# Varying a minibinder against a DUF2789 domain-containing protein

An arginine at the end of a helix, with its long chain and charged tip, marked the site examined on the target, a DUF2789 domain-containing protein. The binder was a helical miniprotein of 92 residues. All structures and binding effects described here were inferred by computation rather than observed.

Target sequence: MQAPIHSLPALFKQLGLPAEPADIEKFVSSHSPLKADLRLDKAFFWTPSQADFLREEILEDADWAEVVDQLNLMLRTKPITGAKN

Starting binder sequence: SAKLALARVVAEKIRKTDELIRALSPISDQARIRLEQFKTLLRENLARGLAGDTDDEVEEAMKIIETIFERRVKREKRRAKRALKEKLKAAQ

Predicted starting complex, target first:
């Protein structure tokens, strides 16, 4: 099976962020929801390097684009309530 | 209601994604694979939006889905155009 080259944890590592599932969940809950009119790379909490990376992936058909779409949607929608654990 | 509108929007985007898969699969099998995965992402985000507590939350989810869908369509069309150019060159 060809595994996805890029995953959400791998994206977080690429951005220099803690990449464990709990860290990702905390990041998303801390920063959601972003307003629909705000482009992901323009959010205030990115460093300049992180913003540049995200802008390039959004504007280019780069290898990370699908994972960035996933993160983009996660940051703008409310987490499903009633999560297990 | 806003939740019904969200469900209709997501259903529309899934139908349009299927049309895009049909159009692009002869050019790029990777486009088909990525777009099949994108449908799963849309369904997951439908579930998140249906869990919204207010009409405003649901309406924001719809706007976000529209924006990401349009960007995804443009990106896949560009990728397919490049893939077609490469196939034509390889046929030399």
């Amino acid at each position: 099976m060809q595994a996805p080259i890029h995953s959400l944890p791998a994206l977080f590592k690429q951005l220099g962020l803690p990449a464990e599932p709990a860290d990702i969940e905390k990041f998303v809950s801390s920063h959601s929801p972003l307003k629909a009119d705000l482009r992901l790379d323009k959010a205030f909490f990115w460093t300049p390097s992180q913003a540049d990376f995200l802008r390039e992936e959004i504007l280019e058909d780069a290898d990370w684009a699908e994972v960035v779409d996933q993160l983009n949607l996660m940051l703008r929608t409310k987490p499903i309530t009633g999560a297990k654990n | 209601s806003a939740k019904l509108a969200l469900a209709r929007v997501v259903a529309e985007k899934i139908r349009k994604t299927d049309e895009l898969i049909r159009a692009l699969s002869p050019i790029s099998d990777q486009a088909r694979i990525r777009l099949e995965q994108f449908k799963t992402l849309l369904r997951e985000n439908l579930a998140r939006g249906l869990a919204g507590d207010t009409d405003d939350e649901v309406e924001e989810a719809m706007k976000i889905i529209e924006t990401i869908f349009e960007r995804r369509v443009k990106r896949e069309k560009r990728r397919a155009k490049r893939a077609l150019k490469e196939k034509l060159k390889a046929a030399q």

Each trial mutated the binder and compared the result with the parent sequence, meaning the best design up to that point.

## Trial 1: R71D

Taken alone, the R71D variant was predicted to bind less tightly than the parent sequence. The mutation reversed a charge on the binder's third helix. Neither design could be placed reliably on the target, so contacts could not explain the difference. Arg71 stayed.

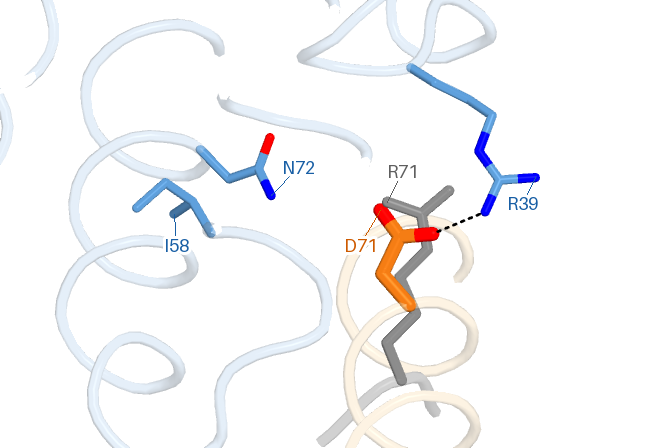
R71D, with the old side chain in gray, the new one in orange, and target Arg39, Ile58 and Asn72 in blue. In every panel, a dashed line is a polar contact in that particular model; the discussion ignores those that don't recur across predictions.

## Trial 2: E60N

The computed effect of E60N on binding was a large improvement. The binder now took up a well-defined position, with Asn60 on its third helix hydrogen bonding to the backbone of target Leu34 and Ala36 and resting against Lys35 and Ala36. Unlike glutamate, asparagine can both donate and accept hydrogen bonds, which probably suited this loop. E60N was carried forward.

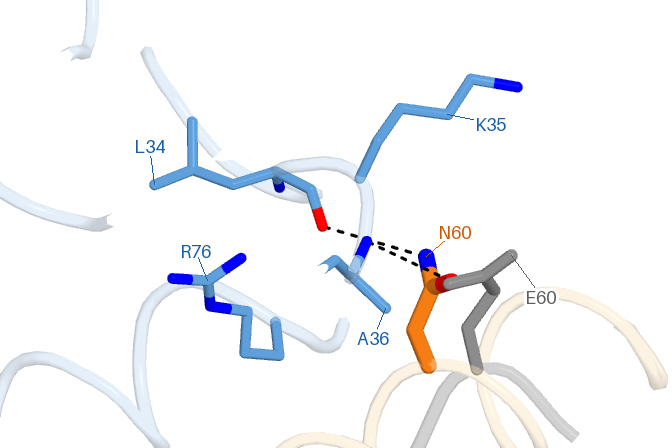
E60N with target Leu34, Lys35, Ala36 and Arg76.

## Trial 3: R72Y

R72Y appeared to impair predicted binding severely. Binder Arg72, on the third helix, had lain against target Glu66 and formed a salt bridge with Asp69. With tyrosine there, no reliable arrangement emerged, plausibly because a neutral ring could not pair with those acidic side chains. Arg72 was retained.

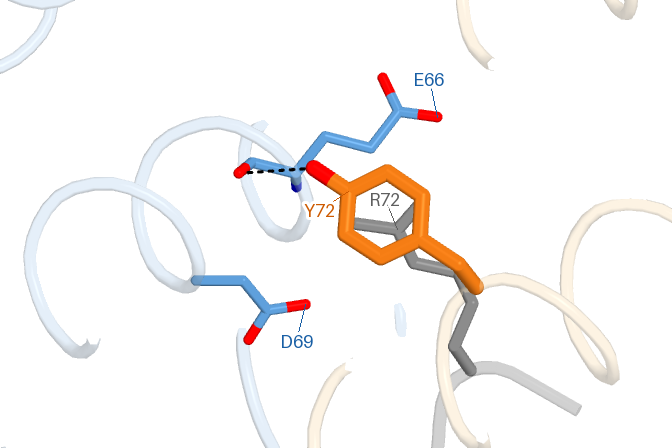
R72Y with target Glu66 and Asp69.

## Trial 4: R78M and R82Y

The next model combined R78M and R82Y, and it appeared to bind far more weakly. Both binder arginines, a turn apart on the third helix, had formed salt bridges with target Asp61. Losing their charges may explain why the variant's placement became uncertain, though neither mutation could be blamed individually. Both were dropped.

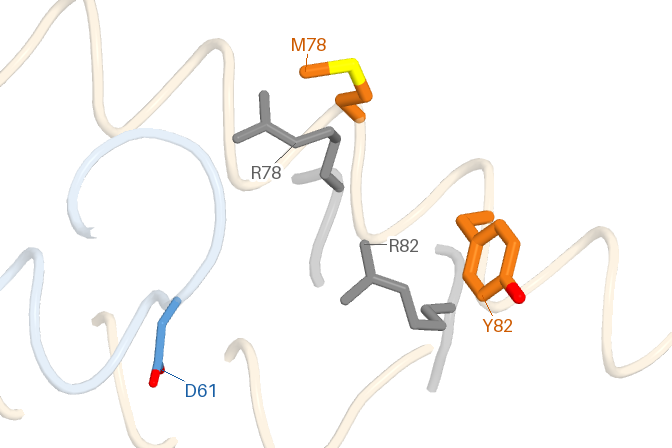
R78M and R82Y with target Asp61.

## Trial 5: E57R and I68H

Predicted binding with E57R and I68H worsened sharply. Binder Glu57 had touched target Lys78, while binder Ile68 had sat against target Asp69, Asn72 and Leu73. The variant had no dependable position. Repulsion from the lysine or a polar ring beside the leucine could have been responsible, and neither mutation was kept.

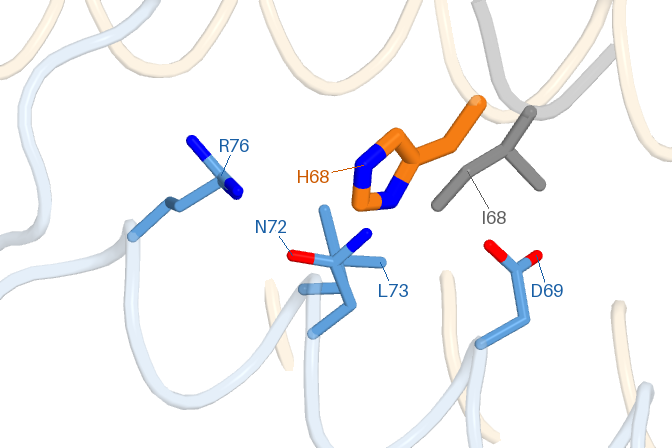
I68H with target Asp69, Asn72, Leu73 and Arg76.

## Trial 6: I64A

On its own, the I64A variant was expected to bind far more tightly than the parent sequence. Ile64, on the binder's third helix, had contacted target Ala36, Leu73 and Arg76, whereas alanine reached only Arg76. The branched side chain may have been too bulky to let the surrounding surfaces settle together. I64A joined the parent sequence.

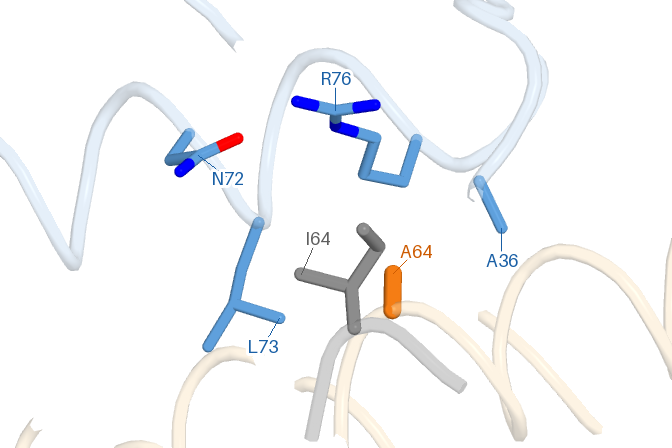
I64A with target Ala36, Asn72, Leu73 and Arg76.

## Trial 7: N45T and I68V

Judged against the parent sequence, the modeled effect of N45T and I68V was an improvement. On the binder's second helix, Asn45 had pressed against target Leu73, while threonine only grazed Leu73 and Thr77. Binder Val68 preserved the isoleucine's contacts with target Asp69, Asn72 and Leu73. Crowding around that leucine may have eased, but the credit could not be divided. Both mutations were carried forward.

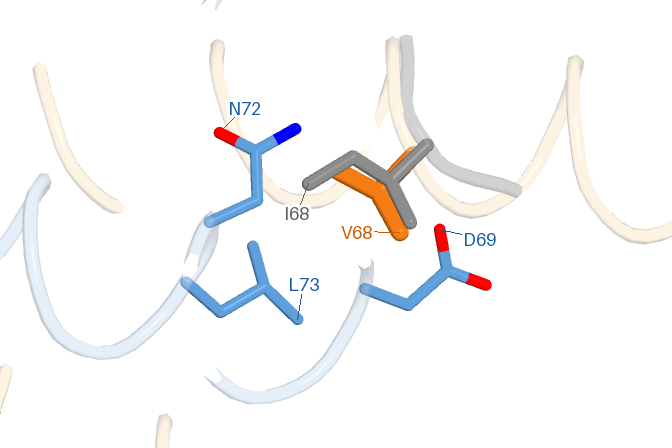
I68V with target Asp69, Asn72 and Leu73.

## Trial 8: R71Q

R71Q appeared to impair binding in the prediction. Binder Arg71 had leaned on target Ile58, which the shorter, neutral glutamine scarcely reached. Lost reach, lost charge or both could have mattered, and the parent sequence stood.

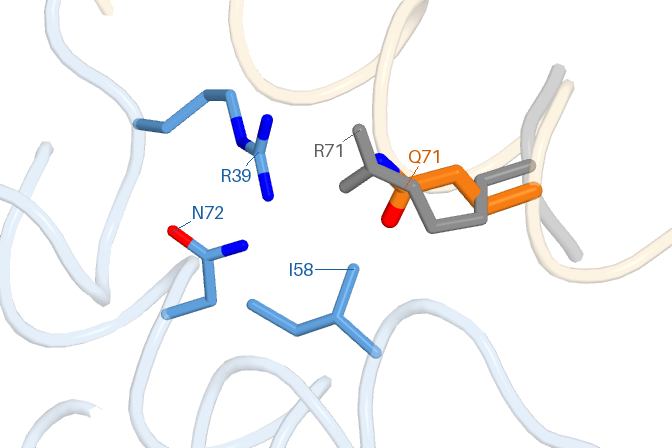
R71Q with target Arg39, Ile58 and Asn72.

## Trial 9: T40E and R71Q

Modeled together, T40E and R71Q appeared to weaken binding. Binder position 40, on the second helix, made no consistent target contact as either residue. Binder Gln71 again only brushed target Ile58, and binder Arg78 lost its salt bridge to target Asp61. T40E thus did not rescue R71Q, and both were discarded.

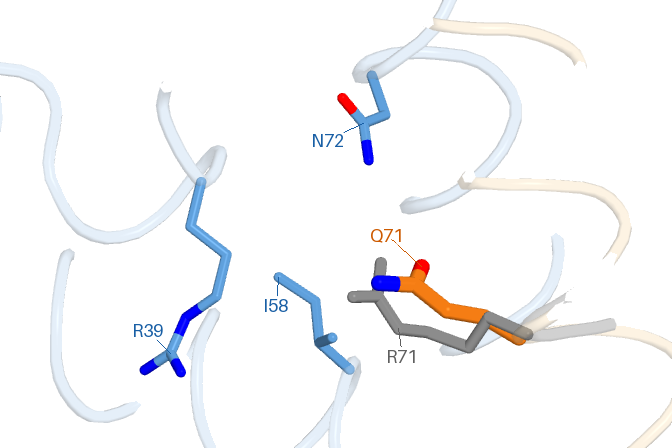
R71Q with target Arg39, Ile58 and Asn72.

## Trial 10: G49L

Computed binding with G49L worsened. Gly49, on the binder's second helix, had hardly met target Thr77. Leucine packed against it, and binder Glu57 gained contact with target Lys78. However, binder Arg48 left target Thr77, and binder Asn60 lost a hydrogen bond it had by then formed to the backbone of target Arg76. The added bulk seemed to displace more useful contacts, so Gly49 remained.

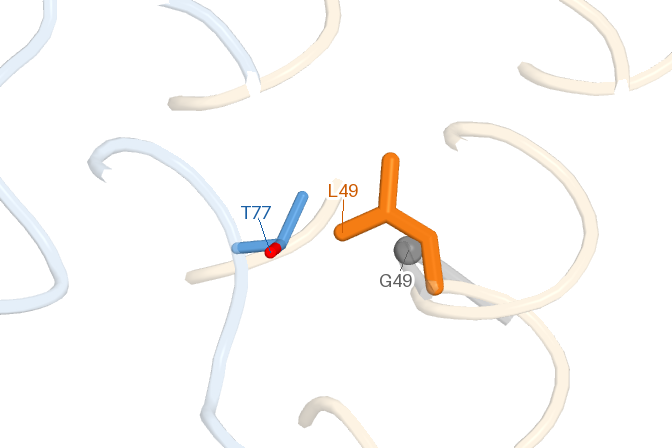
G49L with target Thr77.

## Trial 11: R71I

By itself, the R71I variant was predicted to hold the target less tightly than the parent sequence. Isoleucine gave up the arginine's contact with target Ile58 and merely skimmed Asp69. Binder Arg75 also lost its salt bridge to target Glu66, suggesting that the disturbance spread along the helix. The mutation was set aside.

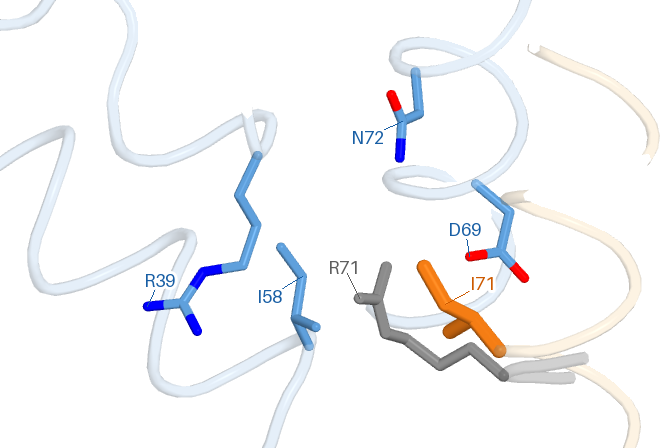
R71I with target Arg39, Ile58, Asp69 and Asn72.

## Trial 12: R48N

The predicted effect of R48N on binding was roughly neutral. Arg48, on the binder's second helix, had rested on target Thr77 and Ile80, and asparagine did likewise. This loop contact apparently needed neither arginine's charge nor its full length. With no clear gain, Arg48 stayed.

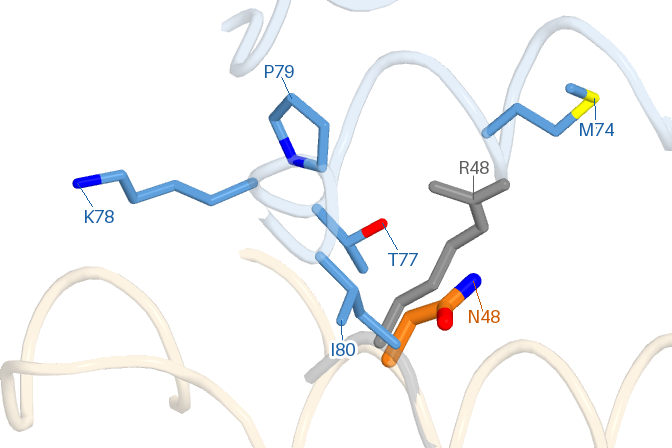
R48N with target Met74, Thr77, Lys78, Pro79 and Ile80.

## Trial 13: R15S and A47E

R15S with A47E appeared to have little effect on computed binding. Position 15, on the binder's first helix, had no lasting target contact before or after. Binder Glu47 lay against target Ile80, which alanine had only grazed, but the pair brought no evident benefit and was not adopted.

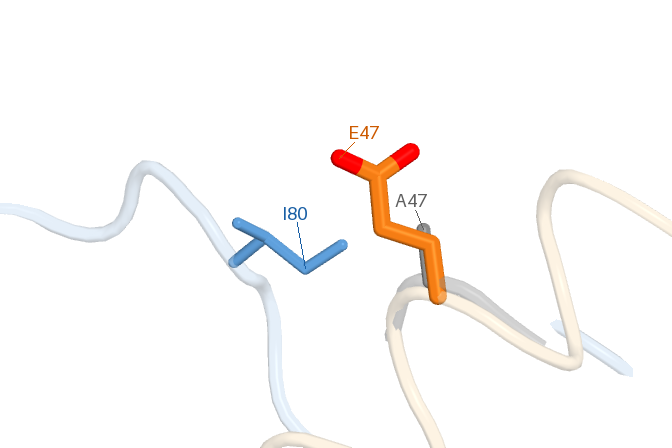
A47E with target Ile80.

## Trial 14: R34H and L41R

The model carrying R34H and L41R appeared to bind much more weakly. On the binder's second helix, Arg34's salt bridge to target Glu66 became a hydrogen bond from histidine. Binder Leu41 had covered target Asp69, Gln70 and Leu73, whereas arginine met only Gln70. Binder Glu57 gained a salt bridge to target Lys78, but binder Arg75 lost one to target Glu66. Poorer charge pairing and lost hydrophobic packing were both plausible causes, and neither mutation was kept.

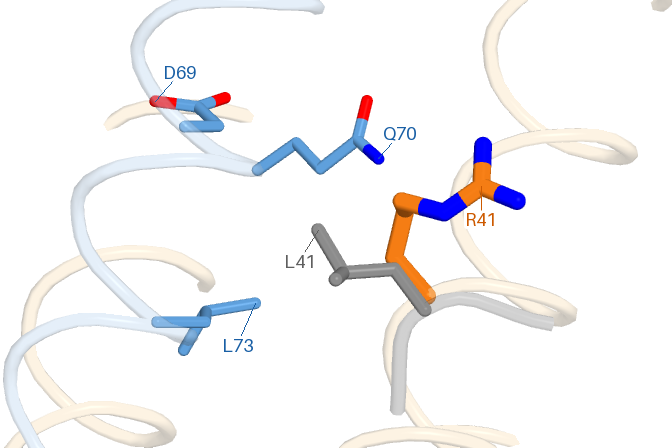
L41R with target Asp69, Gln70 and Leu73.

## Trial 15: N60H

Predicted binding with N60H worsened greatly. Binder Asn60 had hydrogen bonded to the backbone of target Leu34, Ala36 and Arg76 while touching Lys35 and Ala36. Histidine kept only the packing against Ala36. Since glutamate had also fared poorly, the site probably depended on the size and geometry of asparagine's amide. Asn60 was retained.

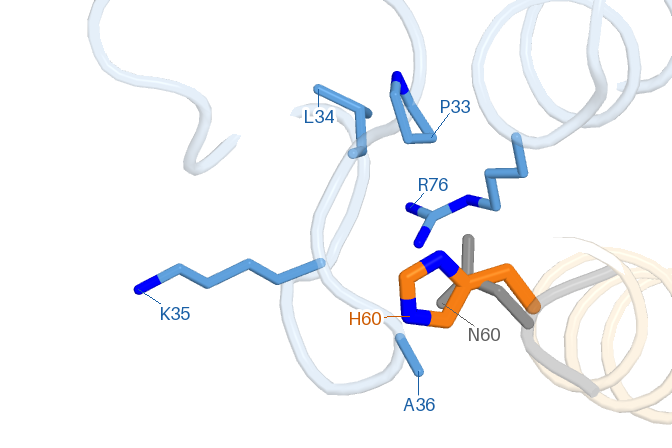
N60H with target Pro33, Leu34, Lys35, Ala36 and Arg76.

## Trial 16: A47E

Taken alone, the A47E variant was expected to bind about as tightly as the parent sequence. Glutamate again made fuller contact with target Ile80 than alanine had, while binder Arg78 lost its salt bridge to target Asp61. These changes may have offset each other or simply mattered little. Ala47 stayed.

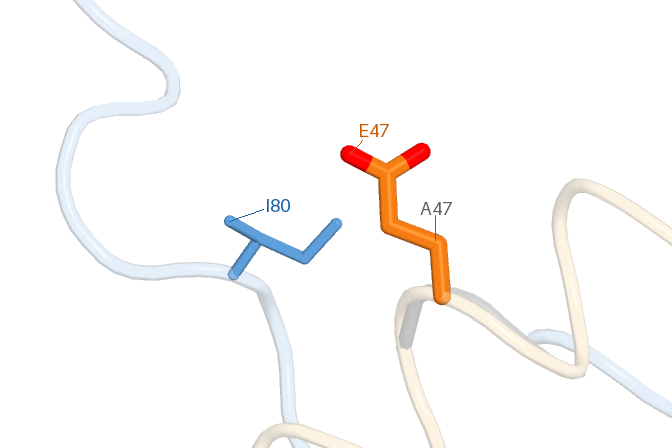
A47E with target Ile80.

## Trial 17: R71W

The computed effect of R71W was a reduction in binding. Tryptophan preserved the arginine's contact with target Ile58, and binder Arg79 gained a salt bridge to target Asp61. However, binder Arg75 and Arg78 lost theirs to target Glu66 and Asp61, respectively. Reaching Ile58 therefore seemed insufficient, and arginine's charge or flexibility may also have counted. Arg71 remained.

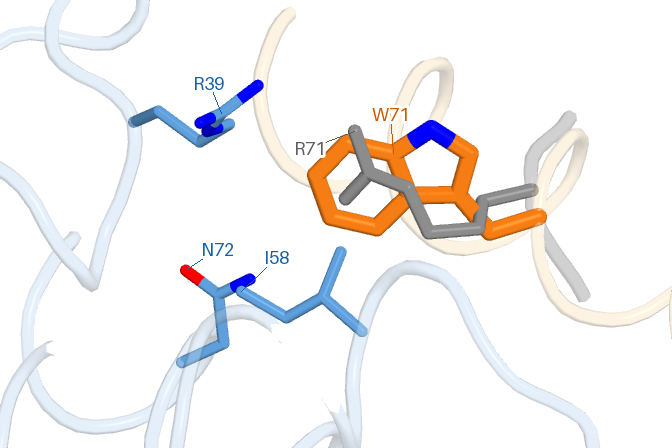
R71W with target Arg39, Ile58 and Asn72.

## Trial 18: R34K and R72E

R34K with R72E appeared to impair modeled binding severely. Binder Lys34 kept the arginine's salt bridge to target Glu66. At binder position 72, glutamate gave up the bridge to target Asp69 and put a negative charge near Glu66. Binder Arg75 gained packing against that residue, but binder Leu41, Arg79 and Arg82 lost interactions with target Asp69, Ala62 and Asp61, respectively. Charge reversal was the likelier cause, consistent with R72Y, though it was not isolated. Both mutations were dropped.

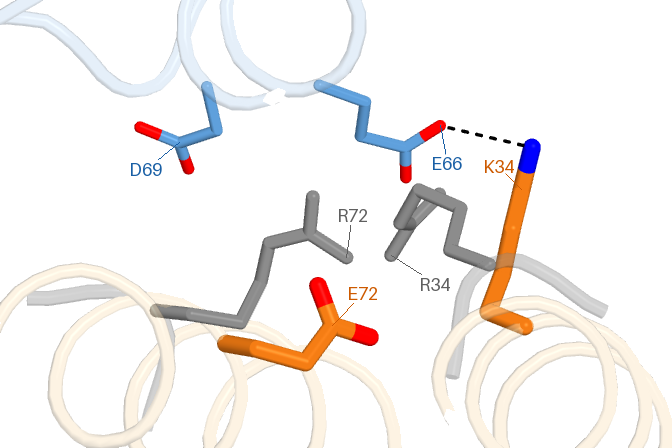
R72E and R34K with target Glu66 and Asp69.

## Trial 19: A64Y

When A64Y was modeled, it appeared to weaken binding greatly. Tyrosine kept alanine's contact with target Arg76, added packing against Ala36, and hydrogen bonded to the backbone of target Ala36 and Leu38. Meanwhile, binder Asn60 lost its contact with target Lys35 and its hydrogen bond to Ala36. As with isoleucine, extra bulk seemed to cost more than its contacts returned. Ala64 was kept.

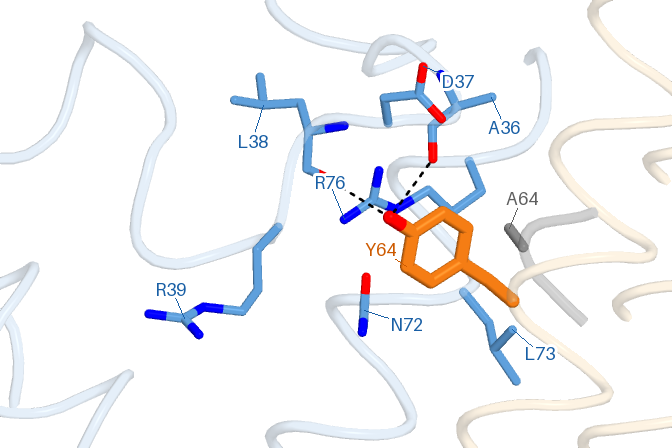
A64Y with target Ala36, Asp37, Leu38, Arg39, Asn72, Leu73 and Arg76.

## The best design

The best design carried N45T, E60N, I64A and I68V. It was predicted to bind far better than the starting sequence, and its interface was modeled with confidence.

Final binder sequence: SAKLALARVVAEKIRKTDELIRALSPISDQARIRLEQFKTLLRETLARGLAGDTDDEVENAMKAIETVFERRVKREKRRAKRALKEKLKAAQ

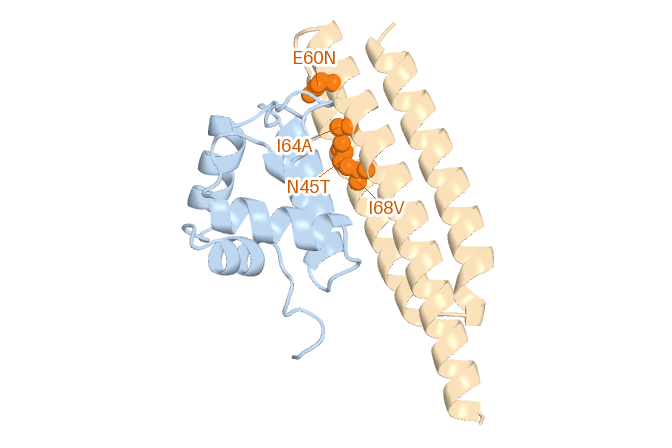
The whole final complex, with the target in pale blue, the binder in pale orange, and side chains that differ from the start as orange spheres.

## What this target wanted from a binder

The predictions favored positive charge opposite target Asp61, Glu66 and Asp69, supplied by binder Arg34, Arg72, Arg75, Arg78, Arg79 and Arg82. Arginine also outperformed every alternative tried at binder position 71, beside target Ile58. At binder position 60, they favored asparagine, whose compact amide reached the backbone of target Leu34, Ala36 and Arg76.

Between these polar regions, modest nonpolar side chains fared best: binder Leu41 and Val68 against target Leu73, and a small alanine at binder position 64. Binder positions 15, 47 and 48 tolerated the changes tried.

The predictions argued against bulk at binder positions 49 and 64, replacing Asn60, and neutralizing or reversing the charges facing the acidic patch. An added contact was no advantage when it came at the expense of the backbone hydrogen bonds or salt bridges already in place.